# Designing a nanobody against a DUF6916 family protein

The target was a DUF6916 family protein from *Paenibacillus barengoltzii*.

Target sequence: MSKQWGYTTAREWIGDSVLVHPEGEEALSLRLVKVIDKGAAGPYEQFSLLFSGAVDRFLRQGLYRVEHPSVGSALWMLVPVGQDEDGYVYEAAFSISKTAESSKREEKRV

Starting nanobody, numbered sequentially: QVQLVESGGGLVQAEGSLRLSCLVSGDIDIIFSMGWYRQAPGKQREFVARINFEDIIKYADSVRGRFTISKDNSKKTLYLQMGSLQPEDTAVYYCRLNTLGTYWGQGTQVTVSS

In silico complex, binder last:
């Protein structure tokens, strides 16, 4: 069974691509280029993934099915946040609880 | 409240050099790319050089080998080192910053005399 992923794990994916499946269109690949730490909100870590996309395929803001070996299949909101003549960048923002997994496993008393 | 302020323009003789600076101020969440563009009298604004957030650089063919774009993230400053300047490089040079939108500086005049 896969572990839940978060900020630290996502940084290991920089350079990898995710496959995005827009409804009624061919799939396209987006490459993870940056992970931005947005800090903590209580028990939640907040961060964003920035994806580079080719100029020839634009994705409007929306909810898309994405695939990656470490994530499986998931629905992510992708928001175009930058563009120039050479391409686009998209943001996927996350707020993920880390309390149950990391604190229980690493707590020890001697 | 993003502002771009160019400096470093002026009058220079042919074969001379200038270094342009563009200071970025204001709150910007994500900068996709920054670049230099120029407009000579009676012509359309044209691309000179661009650097994106992955540090991929592009140059117009007319300046390749003579101009160098660079940035200093700690100073929030974009640079254009211009060498081997010729009279046809005379133009107003604009700094451009891309996020969701496009932001332009006021421009700085570069005049190359023969």
């Amino acid at each position: 069974m896969s572990k839940q992923w978060g900020y630290t794990t996502a940084r290991e994916w920089i350079g990898d691509s995710v496959l995005v499946h827009p409804e009624g269109e061919e799939a396209l690949s987006l490459r993870l280029v940056k992970v931005i730490d947005k800090g903590a909100a209580g028990p939640y870590e907040q961060f964003s993934l920035l994806f580079s996309g080719a100029v020839d395929r634009f994705l409007r803001q929306g909810l898309y099915r994405v695939e990656h070996p470490s994530v499986g299949s998931a629905l992510w909101m992708l928001v175009p946040v930058g563009q120039d003549e050479d391409g686009y960048v998209y943001e996927a923002a996350f707020s993920i609880s880390k309390t149950a997994e990391s604190s229980k496993r690493e707590e020890k008393r001697v | 409240q993003v502002q771009l302020v160019e400096s470093g323009g002026g009058l220079v003789q042919a074969e001379g050099s200038l270094r342009l600076s563009c200071l970025v101020s204001g709150d910007i969440d994500i900068i996709f790319s920054m670049g230099w563009y120029r407009q000579a009298p009676g012509k359309q604004r044209e691309f000179v050089a661009r650097i994106n957030f992955e540090d991929i650089i592009k140059y117009a063919d007319s300046v390749r080998g003579r101009f160098t774009i660079s940035k200093d993230n700690s100073k929030k400053t974009l640079y254009l080192q211009m060498g081997s300047l010729q009279p046809e490089d005379t133009a107003v040079y604009y700094c451009r910053l891309n996020t969701l939108g496009t932001y332009w500086g006021q421009g700085t005049q570069v005049t190359v005399s023969s």

All structures and binding effects described here were computed, not measured.

## CDR1 and CDR3 around target Asp84

The first design made F32L in CDR1, where Phe32 lay against target Gly82, Gln83, Asp84, Gly87, Tyr88 and Val89. Predicted association deteriorated sharply, and no reliable pose emerged. Leucine's branched shape may have fitted this surface poorly.

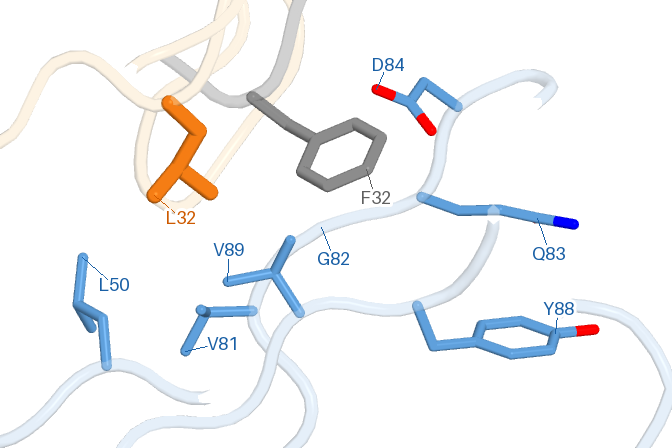
F32L, with the old side chain gray, the new one orange and target residues, including Gly82 and Val89, blue. Each close-up shows one of several predicted models, with close polar atoms joined by dashes; the text goes by what most predictions agree on, which may be fewer bonds.

N98A changed CDR3's Asn98, which hydrogen-bonded to the target's Gln83 backbone and rested on its Asp84. The variant's computed affinity fell steeply. It could not be placed with confidence, plausibly because alanine lacks the amide that made that bond.

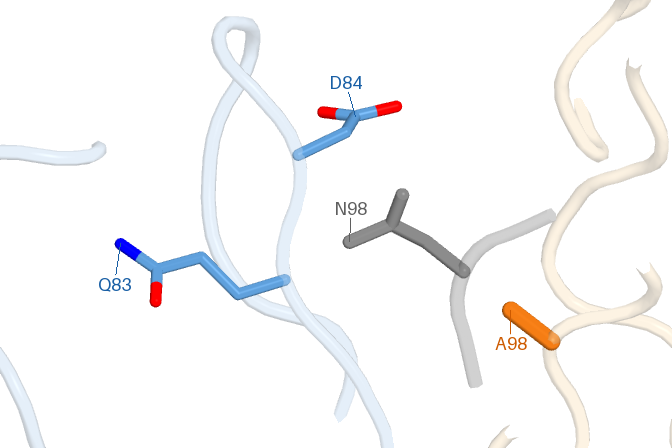
N98A beside target Gln83 and Asp84.

R96S replaced the CDR3 arginine that formed a salt bridge with target Glu85. Modelled engagement was greatly reduced relative to the running best, still the starting design. The pose became uncertain, probably because short, neutral serine could not replace the charge pair.

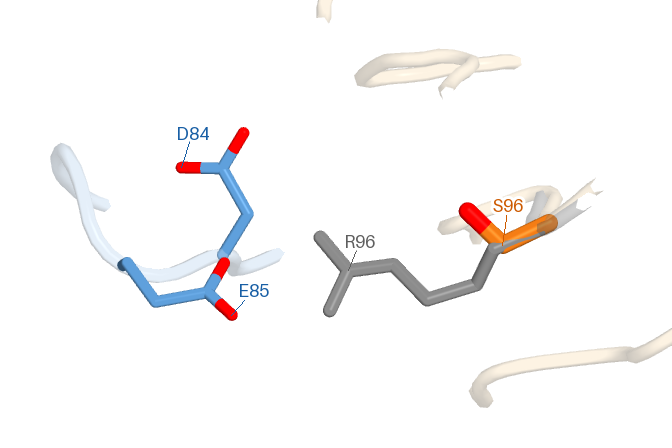
R96S overlaid on the earlier pose, near target Asp84 and Glu85.

## The strands around target Val81

I30F enlarged CDR1's Ile30, which touched target Leu50 and Val81. Binding was expected to improve, and this became the running best. Phe30 kept both contacts and reached target Val89, although binder Phe32 lost touch with target Gly87 and Tyr88. The ring probably covered more of this hydrophobic patch.

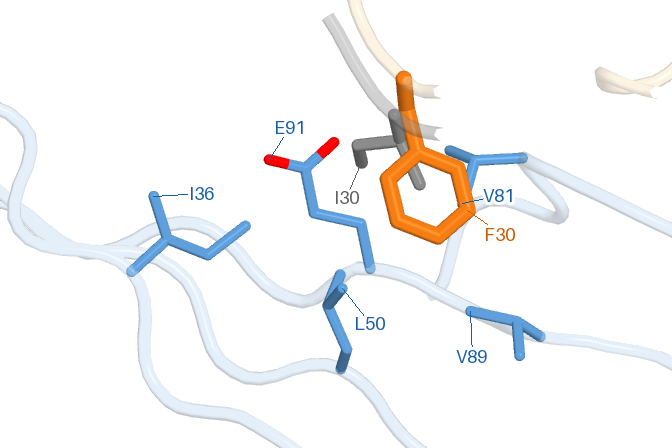
I30F among target residues including Leu50, Val81 and Val89.

I28V shortened Ile28, a CDR1 residue without a steady target contact. Predicted binding was neither clearly stronger nor weaker, so Ile28 stayed. Valine found no partner either, suggesting that the missing methyl group lay outside the interface.

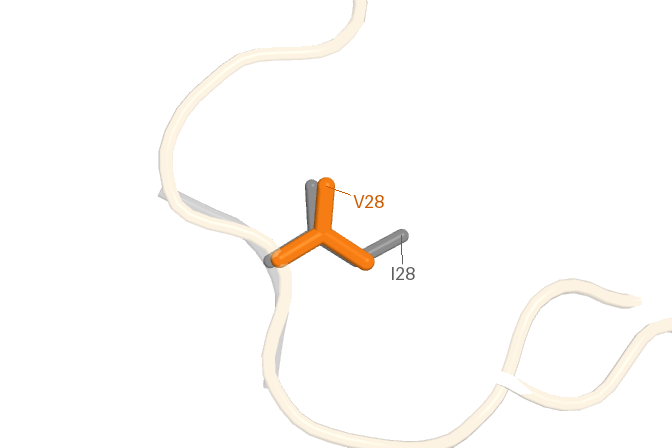
I28V, with no target residue near enough to draw.

T99S altered CDR3's Thr99, whose backbone hydrogen-bonded to that of target Gln83. Modelled association seemed to hold, and the running best kept threonine. Serine made the same bond, as one might expect when a contact belongs to the main chain.

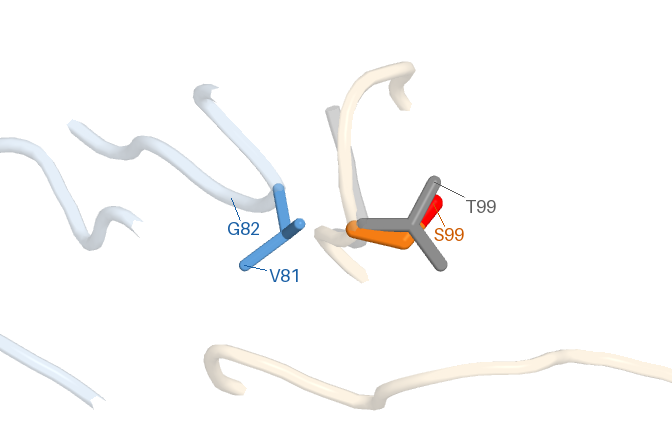
T99S near target Val81 and Gly82.

F30V put valine in place of the binder's ring over target Leu50, Val81 and Val89. Predicted affinity decreased, and Phe30 stayed. Val30 reached only Val81, though binder Phe32 regained target Tyr88. Together with the isoleucine result, this suggested that broader coverage of the patch was what mattered.

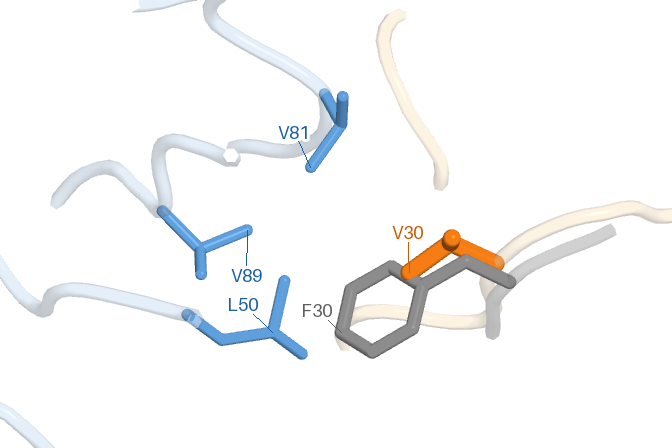
F30V facing target Leu50, Val81 and Val89.

F32M changed binder Phe32, by now in contact with target Gly82, Gln83, Asp84 and Val89. Computed engagement improved greatly, and Met32 joined Phe30 in the running best. Methionine kept those contacts and added target Tyr88. Elsewhere, binder Phe30 gained target Gly82, while binder Arg50 lost its salt bridge to target Asp84.

A flexible, unbranched chain may have followed this surface better than a rigid ring or forked leucine. Leucine had been tried alongside Ile30, however, so that comparison was imperfect.

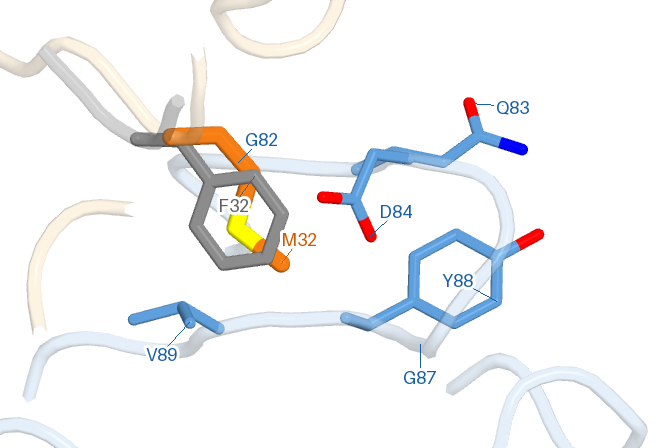
F32M with target Gly82, Gln83, Asp84, Gly87, Tyr88 and Val89.

## CDR2 and the target's acidic loop

R50F replaced CDR2's Arg50, which lay against target Glu85 and formed salt bridges with it and neighboring Asp86. Expected binding was much diminished, and no dependable pose was found. An uncharged ring presumably offered these carboxylates little in place of arginine's positive charge.

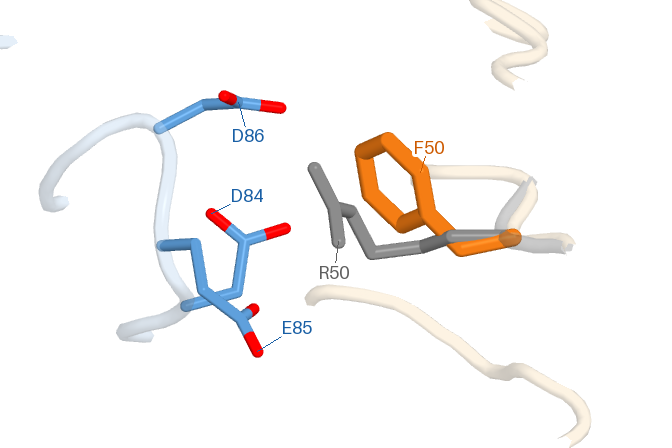
R50F overlaid on the earlier pose, beside target Asp84, Glu85 and Asp86.

I57T introduced a polar side chain at CDR2's Ile57, which had no consistent target partner. There was reason to expect about the same binding, and the mutation was not kept. Thr57 also stayed out of contact, which probably explained the tolerance. Binder Arg50 regained its bridge to target Asp84 without evident benefit.

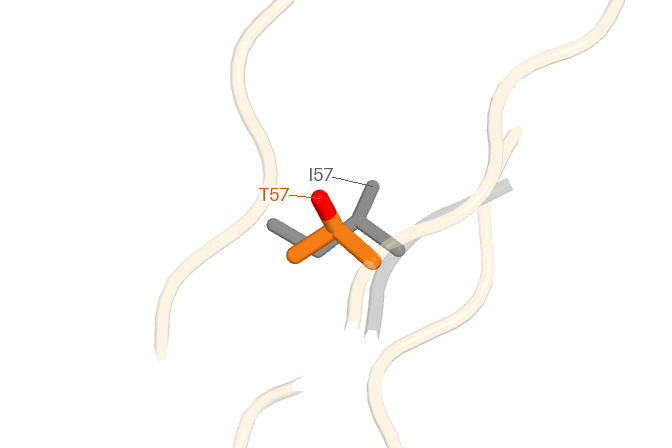
I57T, with no target residue within drawing range.

R96Y exchanged binder Arg96, still paired with target Glu85, for tyrosine. Modelled association deteriorated. Tyr96 made no lasting contact, and the hydrogen bonds from binder Asn98 and Leu100 to the backbone of target Gln83 and Val81, respectively, disappeared. The salt bridge may have helped hold the rest of CDR3 against that strand.

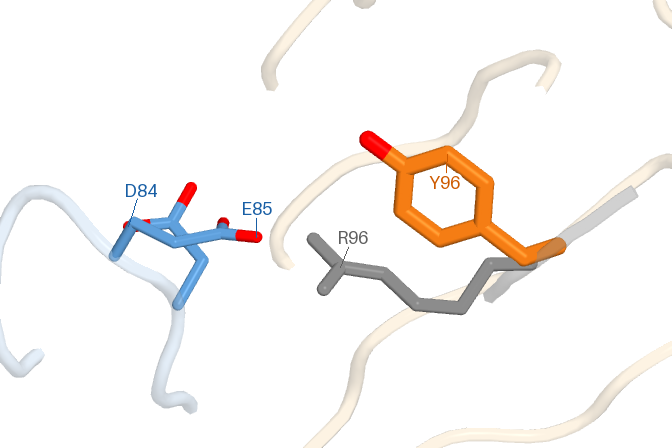
R96Y near target Asp84 and Glu85.

R96Q put glutamine at the same binder position opposite target Glu85. This variant's predicted affinity decreased, leaving Arg96 in place. Gln96 had no steady partner, and binder Asn98 lost its bond to target Gln83. Serine, tyrosine and glutamine can all form hydrogen bonds, so arginine's advantage likely came from combining charge with reach.

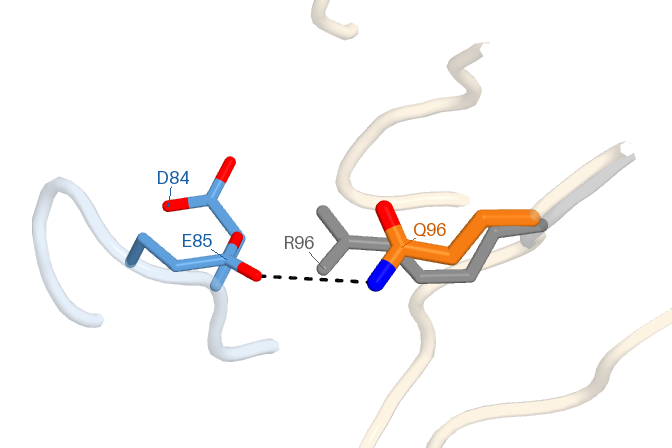
R96Q near target Asp84 and Glu85.

## Polar contacts along the target's strands

N98V placed a branched hydrophobic residue where binder Asn98 bonded to the backbone of target Gln83 and touched Asp84. Computed engagement fell far below the running best. Val98 only grazed Gln83. The binder also lost Ser33's hydrogen bond to target Asp84, Leu100's to target Val81, and Glu54's packing against target Val33. Such scattered losses suggested that the nanobody sat less snugly overall.

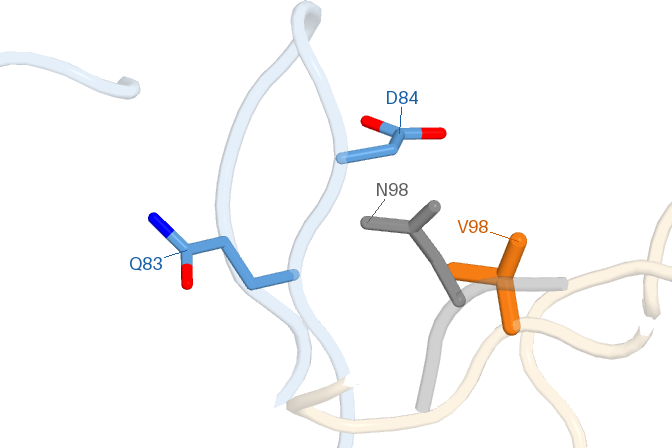
N98V beside target Gln83 and Asp84.

S33I changed CDR1's Ser33, a hydrogen-bond partner of target Asp84. Binding was expected to be far weaker, and the complex could not be modelled reliably. Isoleucine removed the hydroxyl and probably crowded the carboxylate with nonpolar bulk.

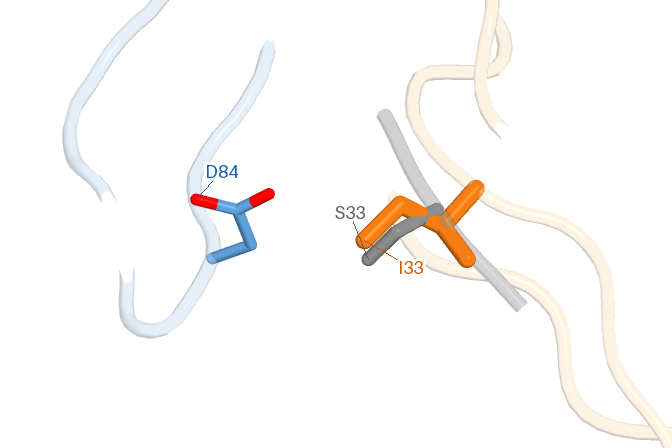
S33I next to target Asp84.

E54N neutralized CDR2's Glu54, which formed a salt bridge with target Arg31 and leaned on target Val33. The predictions gave no reason to expect a clear change in binding, so Glu54 stayed. Asn54 instead hydrogen-bonded to the Val33 backbone. Binder Phe53 gained packing and a backbone hydrogen bond with target Lys34, and binder Arg50 regained target Asp84, while binder Leu100 lost its bond to target Val81. These gains and losses may have cancelled.

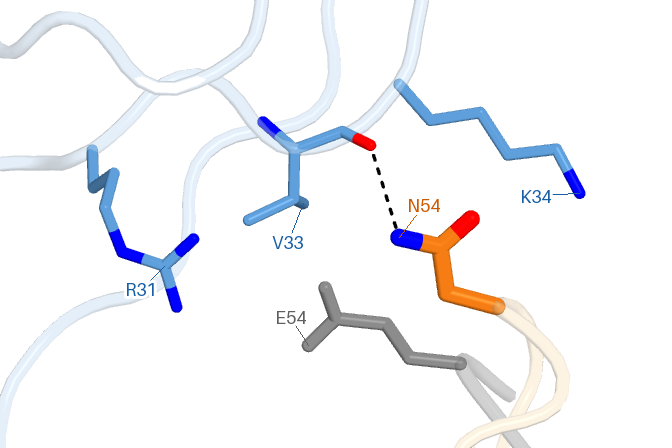
E54N with target Arg31, Val33 and Lys34.

N98E introduced an acid at binder Asn98, the partner of target Gln83 and Asp84. Predicted association deteriorated severely. Glu98 still touched Asp84 but lacked the Gln83 bond and sat close to target Glu85, and binder Leu100 lost its bond to target Val81. Charge repulsion probably added to the problem shared with alanine and valine: the loss of asparagine's hydrogen-bond donor.

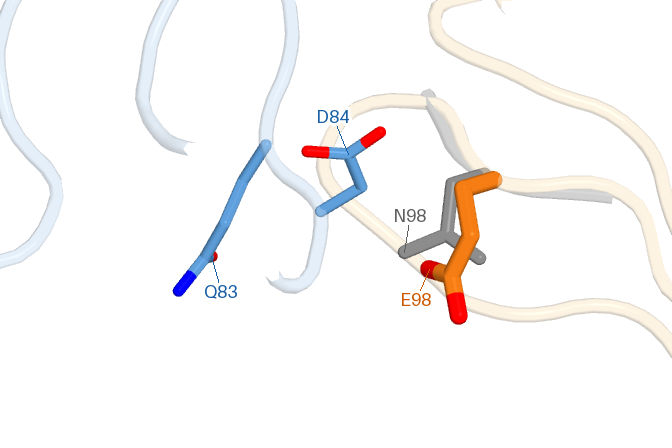
N98E beside target Gln83 and Asp84.

## The whole interface

The best design overall carried I30F and F32M and was predicted to bind far better than the start, with a confidently modelled interface.

Final sequence: QVQLVESGGGLVQAEGSLRLSCLVSGDIDFIMSMGWYRQAPGKQREFVARINFEDIIKYADSVRGRFTISKDNSKKTLYLQMGSLQPEDTAVYYCRLNTLGTYWGQGTQVTVSS

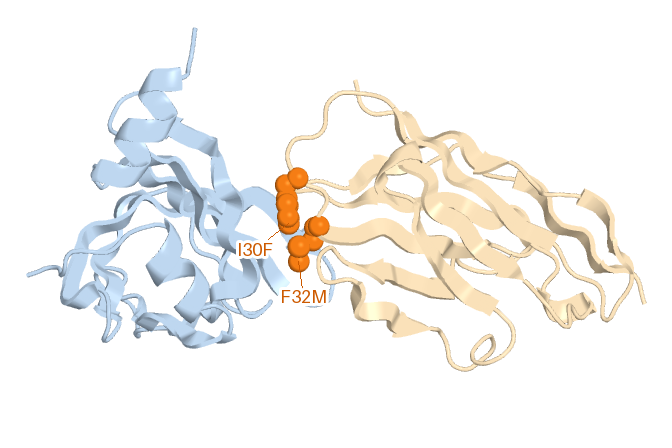
The final complex, with the target pale blue, the binder pale orange and the I30F and F32M side chains as orange spheres.

On the target's strands, the predictions favored well-fitting hydrophobic side chains: phenylalanine at binder position 30, over target Leu50, Val81 and Val89, and flexible methionine at 32, reaching target Tyr88. Around the target's Gln83 to Asp86, they favored the binder's compact hydrogen-bond donors Ser33 and Asn98 and its long, positive Arg50 and Arg96.

Binder positions 28, 54, 57 and 99 tolerated the mutations tried. Binder Tyr37 and Lys58 also met the acidic loop, and Phe53 and Leu100 lay against the strands, but their importance went untested. The predictions argued against a small residue at 30, leucine at 32, nonpolar bulk at 33, removing the charge at 50 or 96, and trading the amide at 98 for a hydrophobic or acidic side chain.